# A nanobody against a Paenibacillus endospore appendage protein

The target is the endospore appendages core domain-containing protein from Paenibacillus.

Target sequence: MLASGRIFQRCGEAARIYYEAPDAPASAIVRIDNDTRCTMVVRIEQQRGRELGGTVEQGQQVSFAAPSLIRVKIECPGSSGICKGFYRIQLLR

Starting nanobody, numbered sequentially along the chain: QVQLQESGGGLVQAGGSLRLSCAASGSTSSIILMGWYRQAPGKQREFVAISKKEKLDYAGSVKGRFTISRDNAKNTVYLQMNSLEPEDTAVYYCNVFVMIDGYWGQGTQVTVSA

None of these nanobodies has been made or assayed, so every structure and binding effect described here is a computed prediction.

## 1. Position 52

The first mutation is K to H at position 52, in the binder's CDR2. The lysine lies against target T39 and T55 and forms a salt bridge with target E57. The variant is predicted to bind more tightly and becomes the best design so far. Histidine keeps both threonine contacts and hydrogen-bonds to E57, while binder F97 picks up target L52. A compact polar ring may suit this shallow strand surface better than a flexible lysine.

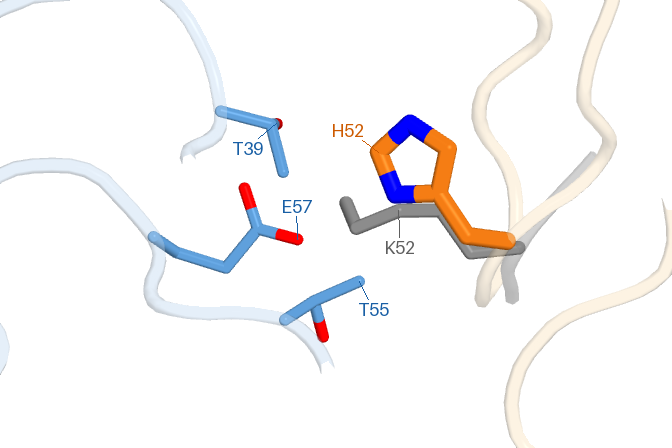
K to H at position 52 beside target T39, T55 and E57, with the old side chain gray, the new one orange and target residues blue. These views use one predicted model apiece and draw its polar contacts as dashes; the discussion ignores those that don't recur across predictions.

## 2. Position 102

Next is G to S at position 102, where the CDR3 backbone hydrogen-bonds to the backbone of target E51. Predicted binding is essentially unchanged, and the glycine stays. Serine preserves that bond and adds a side-chain bond to E51, but binder F97 loses target L52, which may offset the gain.

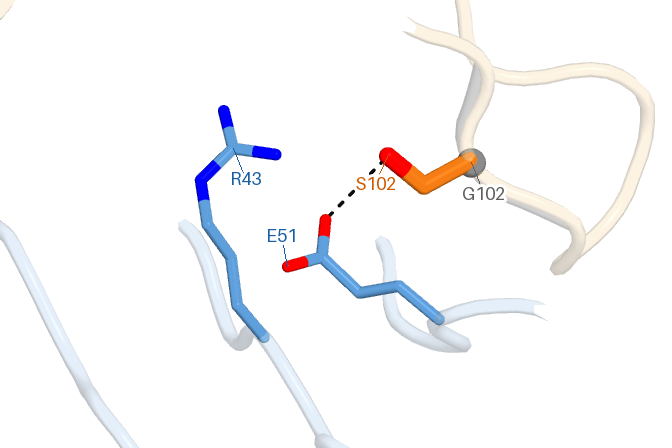
G to S at position 102, with target R43 and E51.

## 3. Positions 50, 97 and 100

This variant combines I to M at position 50, F to S at 97 and I to T at 100. Binder I50 rests on target P77, F97 covers target R43, L52, G53 and G54, and I100 meets target L52 and F64. It is predicted to bind far more weakly, with no reliable binding orientation. Target glycines leave a flat patch that a ring can cover, so small polar replacements in CDR3 probably give up valuable nonpolar contact.

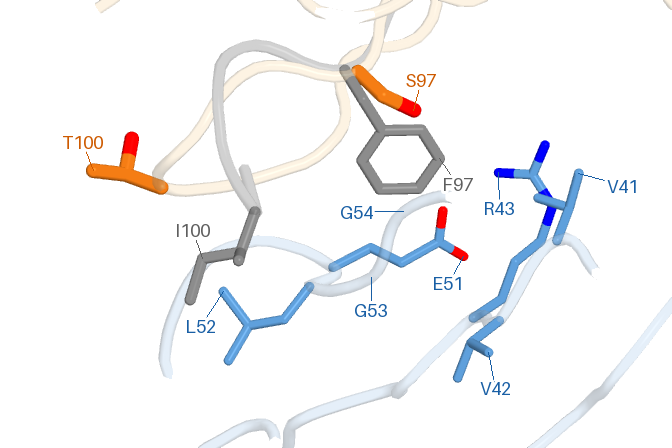
F to S at 97 and I to T at 100, overlaid on the earlier design's pose near target R43, L52, G53 and G54.

## 4. Positions 33, 95 and 97

Here the mutations are L to F at position 33, N to S at 95 and F to Y at 97. Binder L33 touches target V41, N95 hydrogen-bonds to target R43, and F97 covers the glycine patch. Much weaker binding is predicted. Yet F33 adds target T55, S95 keeps the R43 bond, and Y97 bonds to target R43 and E51. Binder K55 does lose its salt bridge to target E57, but the contacts hardly explain so large a drop.

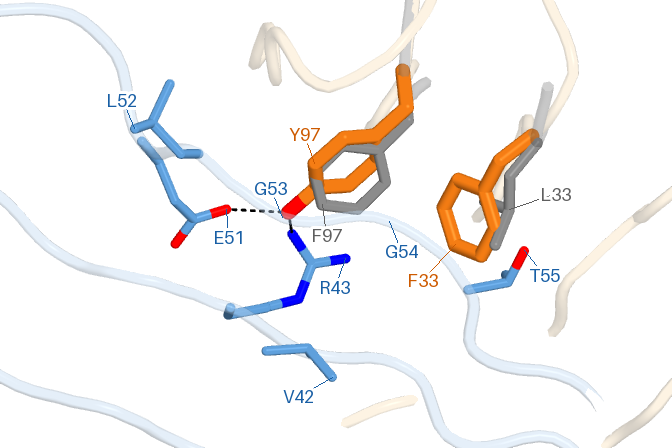
F to Y at 97 and L to F at 33, with target R43, E51, G53 and T55.

## 5. Positions 32, 100 and 103

I to L at position 32 comes with I to F at 100 and Y to L at 103. Binder I32 grazes target G54 and T55, I100 sits against target L52 and F64, and Y103 lies along target R50. This combination is predicted to bind much more weakly. L32 makes no consistent contact, L103 still meets R50, and F100 keeps F64 and its backbone bond to target G53. Neither F100 nor binder F97 touches target L52, so looser hydrophobic packing may contribute.

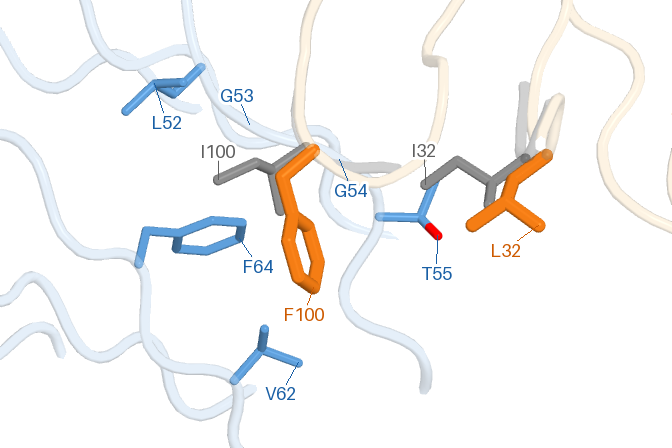
I to F at 100 and I to L at 32, with target L52, G53, T55 and F64.

## 6. Positions 55, 95 and 99

The mutations are K to R at position 55, N to D at 95 and M to N at 99. Binder K55 pairs with target E57, N95 bonds to target R43, and M99 brushes target G53. Predicted binding is far weaker, and the complex has no dependable arrangement. Aspartate might seem a natural partner for R43, but target E51 and E75 are nearby and could disfavor another acid.

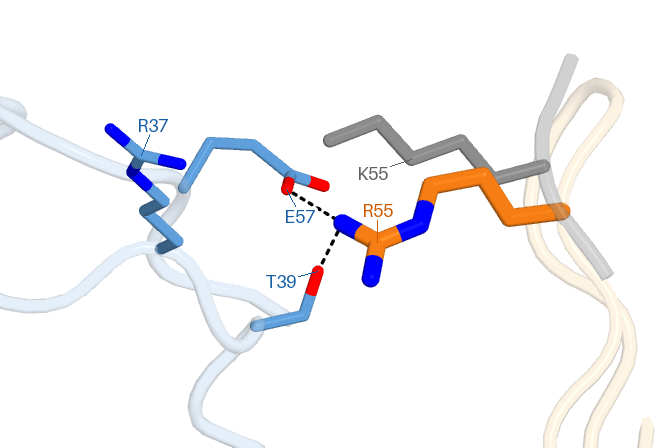
K to R at position 55, with target R37, T39 and E57.

## 7. Positions 58, 95 and 97

This time Y to D at position 58 joins N to G at 95 and F to I at 97. Binder Y58 skims target G78 and S79, while N95 and F97 both engage target R43. The variant is expected to bind far more weakly and cannot be placed with confidence. Glycine has no side chain to bond with R43, and isoleucine lacks a flat face for the glycine patch, so either loss could matter.

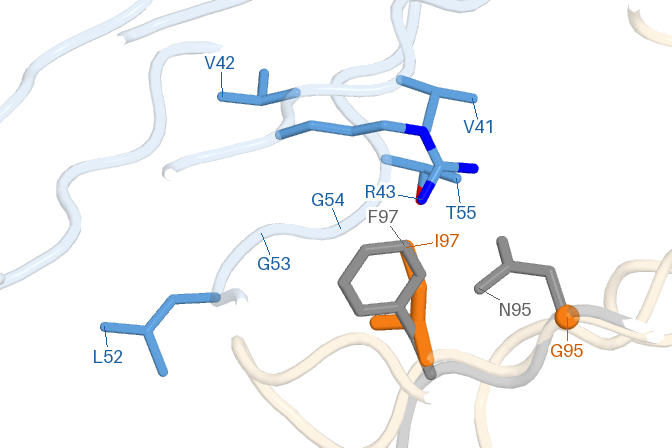
F to I at 97 and N to G at 95, overlaid on the earlier design's pose near target R43, G53 and G54.

## 8. Positions 55, 97 and 100

K to P at position 55 accompanies F to Y at 97 and I to R at 100. The original residues supply the salt bridge to target E57, the cover over the glycine patch and packing against target L52 and F64. The prediction is for much weaker binding. P55 falls out of contact, and R100 keeps target G53 and F64 but loses L52. Y97 again bonds to target R43 and E51, evidently without compensating. Placing a charge against nonpolar residues may be part of the cost.

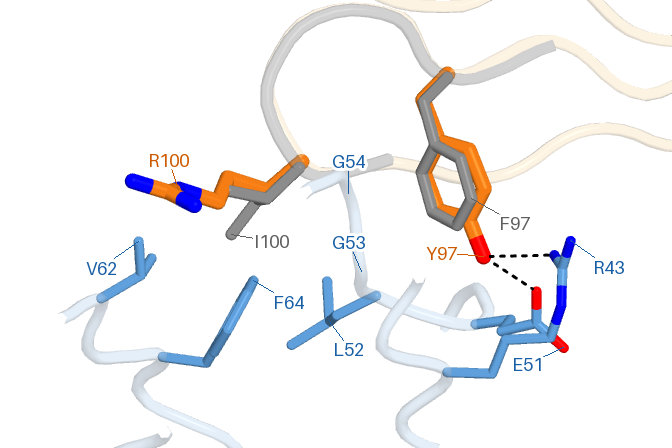
F to Y at 97 and I to R at 100, with target R43, E51, L52 and F64.

## 9. Positions 58, 59 and 103

Here we have Y to N at position 58, A to M at 59 and Y to E at 103. Binder Y58 and A59 only graze the target loop around G78, and Y103 rests against target R50. These mutations are predicted to weaken binding greatly, leaving no trustworthy model of the complex. Glutamate could pair with R50, but an aromatic face along the arginine may be worth more.

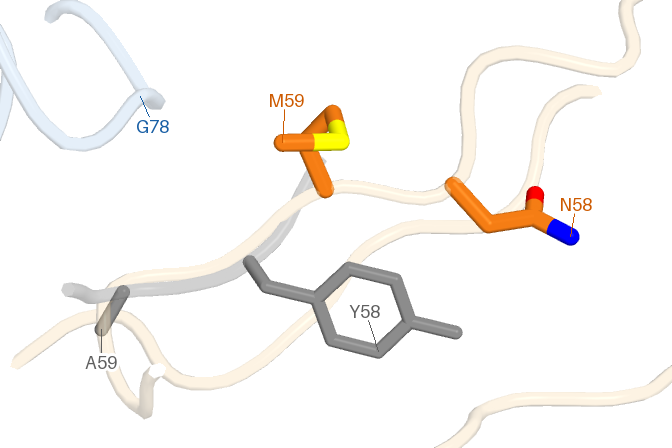
A to M at 59 and Y to N at 58, overlaid on the earlier design's pose near target G78.

## 10. Positions 52, 53 and 97

This variant carries H to Q at position 52, K to T at 53 and F to T at 97. Binder H52 contacts target T39, T55 and E57, K53 brushes target E57 and Q60, and F97 lies over the glycine patch. It is predicted to bind far more weakly, and its orientation is uncertain. Threonine is probably too small to replace the phenyl ring, though the CDR2 mutations may share responsibility.

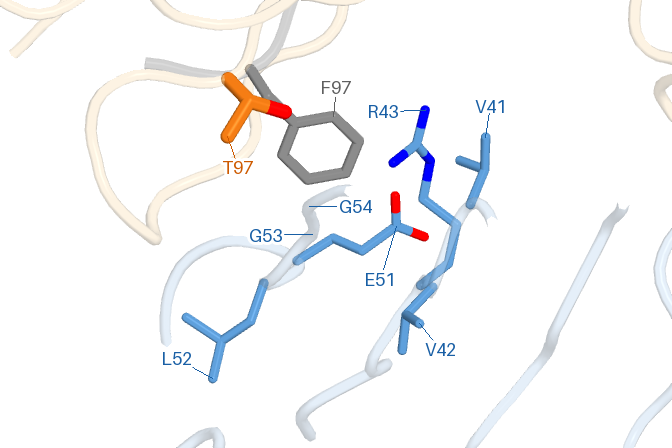
F to T at position 97, with target V41, R43, L52, G53 and G54.

## 11. Position 59

A to R at position 59 alters a binder residue in marginal contact with target G78. Predicted affinity is about the same, so alanine is retained. The arginine only skims target G12 and G78, which suggests a rim position with room to spare but no useful partner.

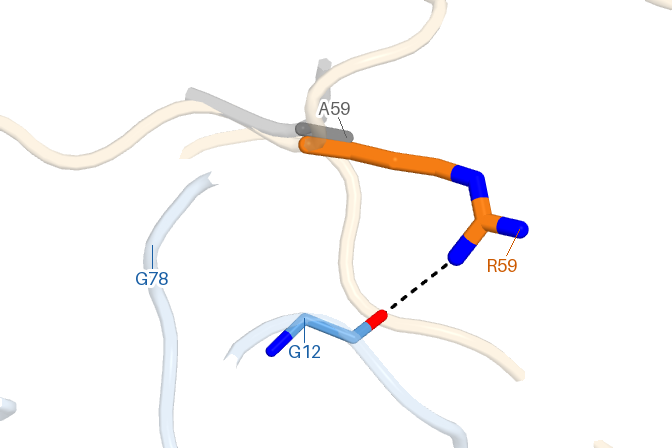
A to R at position 59, with target G12 and G78.

## 12. Positions 33, 55 and 103

The mutations are L to Y at position 33, K to Q at 55 and Y to W at 103, replacing residues that contact target V41, E57 and R50, respectively. The variant is predicted to bind more weakly. Y33 adds target T55 and W103 stays against R50, but neutral Q55 gives up the salt bridge and only brushes target T39. That loss, with binder F97 slipping off target L52, may outweigh the added bulk.

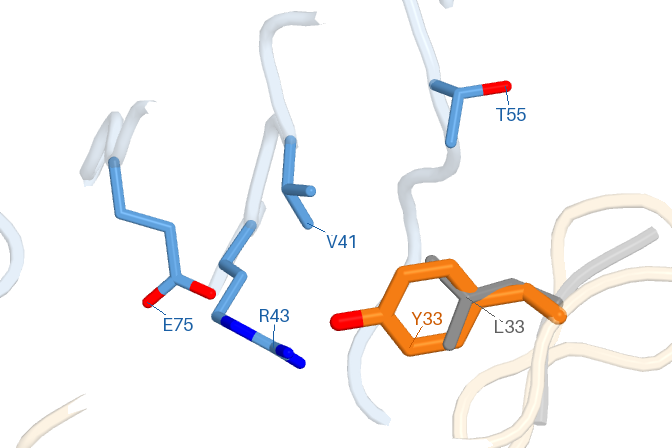
L to Y at position 33, with target V41, R43, T55 and E75.

## 13. Positions 32, 57 and 99

I to T at position 32 is combined with D to I at 57 and M to Q at 99. Binder D57 lies against target P77, while I32 and M99 make only glancing contact along target G53 to T55. Tighter binding is predicted, and all three mutations enter the best design so far. I57 keeps the P77 contact, T32 has no stable partner and Q99 still grazes G53. Binder H52 trades target T39 for a hydrogen bond to T55. A nonpolar side chain plausibly suits proline better than a carboxylate does, but its contribution is not isolated.

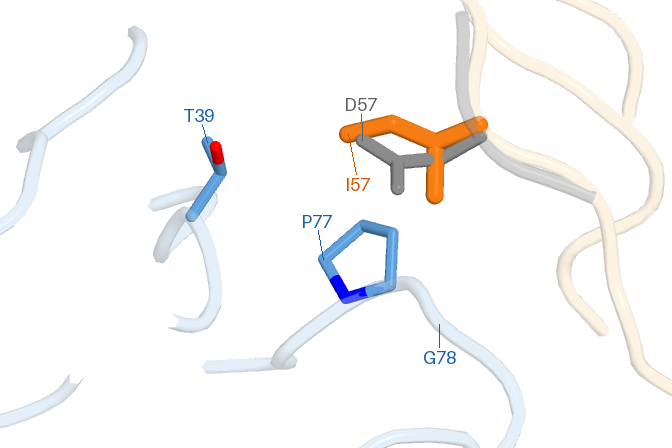
D to I at position 57, with target T39, P77 and G78.

## 14. Position 101

Next comes D to N at position 101, a CDR3 residue resting against target R50. The prediction shows no appreciable change, and the mutation is not kept. Asparagine makes the same contact, so the negative charge seems to matter little here.

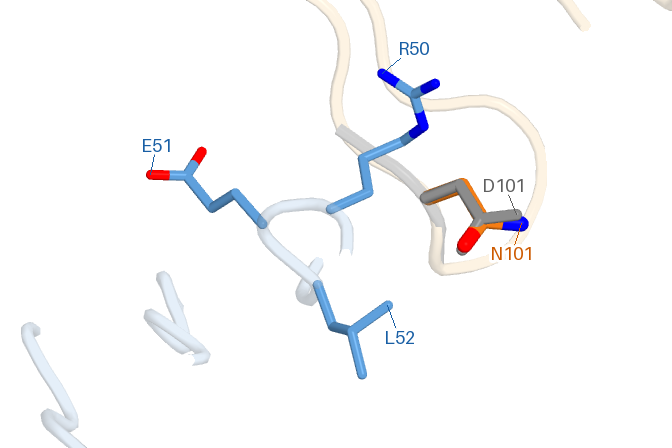
D to N at position 101, with target R50, E51 and L52.

## 15. Position 101

D to Y at position 101 puts a ring in place of the same aspartate beside target R50. This variant is predicted to bind about as well as the best design so far, which keeps D101. Tyrosine reaches target L52 as well as R50, but binder W104 loses its hydrogen bond to target E51, perhaps cancelling the benefit.

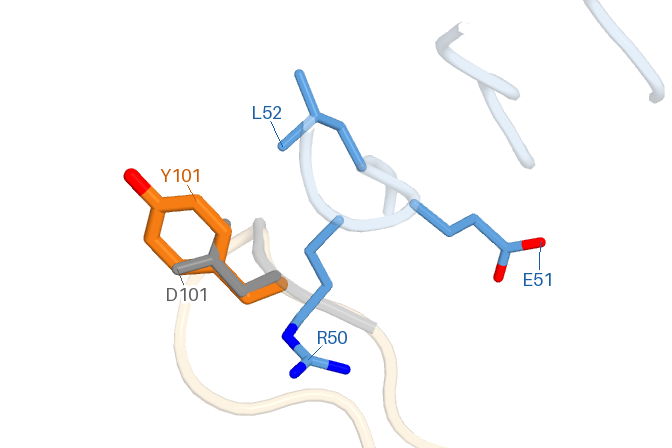
D to Y at position 101, with target R50, E51 and L52.

## 16. Positions 58, 95 and 100

Y to D at position 58 comes with N to T at 95 and I to F at 100. Binder Y58 skims target G78 and S79, N95 bonds to target R43, and I100 meets target L52 and F64. Together they are predicted to weaken binding. D58 stays peripheral and T95 keeps the R43 bond, but binder Y37 loses its own bond to that arginine. F100 exchanges target L52 for V62, again suggesting that the ring fits differently from isoleucine.

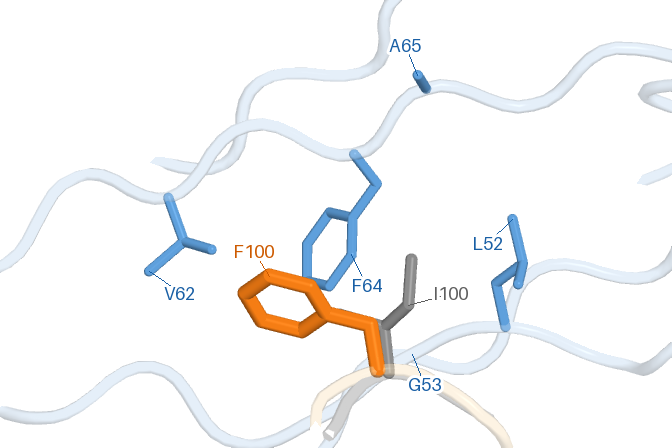
I to F at position 100, with target L52, G53, V62 and F64.

## 17. Positions 58, 97 and 103

The mutations are Y to Q at position 58, F to Q at 97 and Y to D at 103. These aromatics sit by the target's G78 loop, glycine patch and R50, respectively. Binding is predicted to be far weaker, with no convincing placement on the target. Losing so much flat surface probably outweighs any polar bonds the replacements could form.

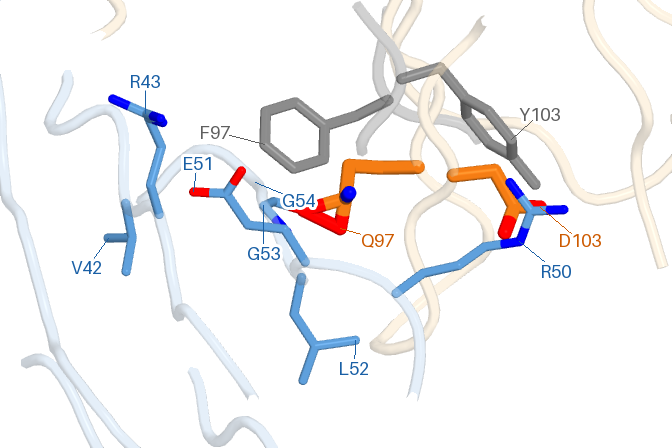
F to Q at 97 and Y to D at 103, with target R43, R50, G53 and G54.

## 18. Position 102

G to S at position 102 returns, now alongside T32, I57 and Q99. The glycine's contact is still its backbone bond to target E51. The variant is predicted to bind more tightly and becomes the best design so far. Serine keeps that bond and now hydrogen-bonds to target R43 as well as E51, while binder F97 gains target V41. The R43 bond is absent in variant 2, so the benefit seems to depend on the precise seating of CDR3.

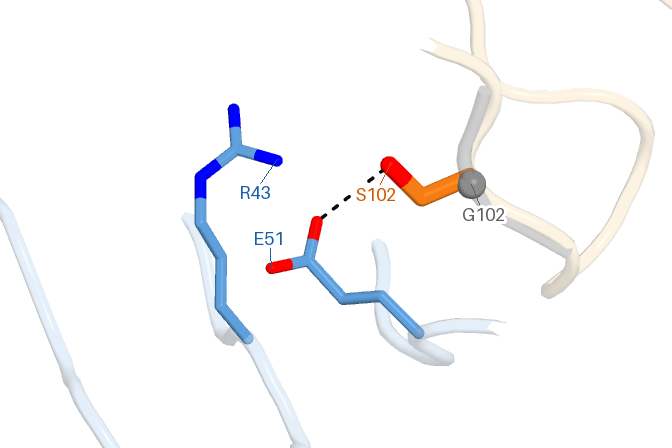
G to S at position 102, with target R43 and E51.

## 19. Position 57

I to P at position 57 changes the binder residue lying against target P77. Predicted binding holds level, and isoleucine stays. Proline maintains the contact, consistent with this spot accepting different nonpolar shapes.

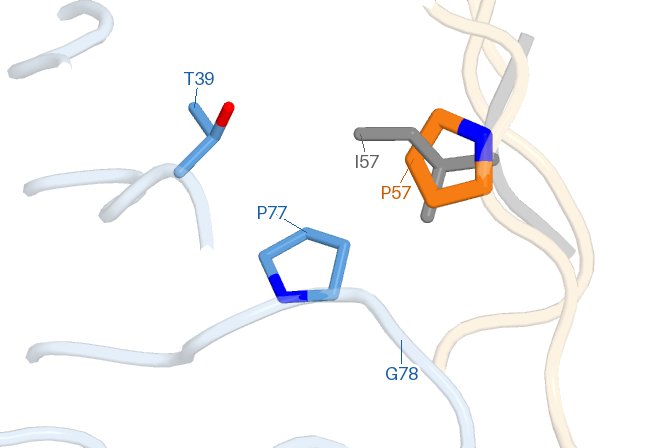
I to P at position 57, with target T39, P77 and G78.

## What the target wants from a binder

Variant 18 is the best design overall, carrying T32, H52, I57, Q99 and S102. It is predicted to bind far more tightly than the starting nanobody, with a confidently modelled interface.

Final sequence: QVQLQESGGGLVQAGGSLRLSCAASGSTSSITLMGWYRQAPGKQREFVAISHKEKLIYAGSVKGRFTISRDNAKNTVYLQMNSLEPEDTAVYYCNVFVQIDSYWGQGTQVTVSA

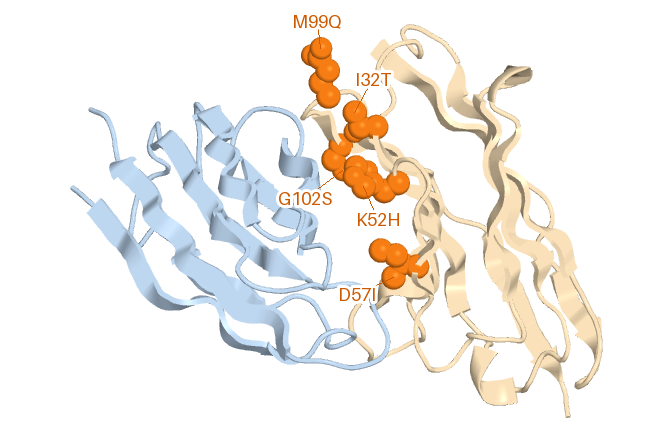
The final complex, with the target pale blue, the binder pale orange and side chains that differ from the start as orange spheres.

The predictions favor a CDR3 whose backbone pairs with target G53 and E51 through positions 100 and 102. Binder F97 provides a flat nonpolar face over target G53 and G54, I100 fits against target L52 and F64, and an aromatic at 103 lies along target R50. Target R43 is the polar hub, bonded by binder Y37, N95 and S102, with W104 alongside. On the other flank, the models favor H52 and K55 facing target E57, and nonpolar side chains at 47, 50 and 57 around target P77. Positions 59 and 101 appear tolerant.

The predictions argue against replacing F97, N95, I100, Y103 or K55, although each is only ever changed together with other residues, so individual costs remain uncertain. Extra bulk or an acid aimed at a target arginine brings no reliable predicted gain. Small polar residues that complete hydrogen bonds while preserving the hydrophobic core look more promising.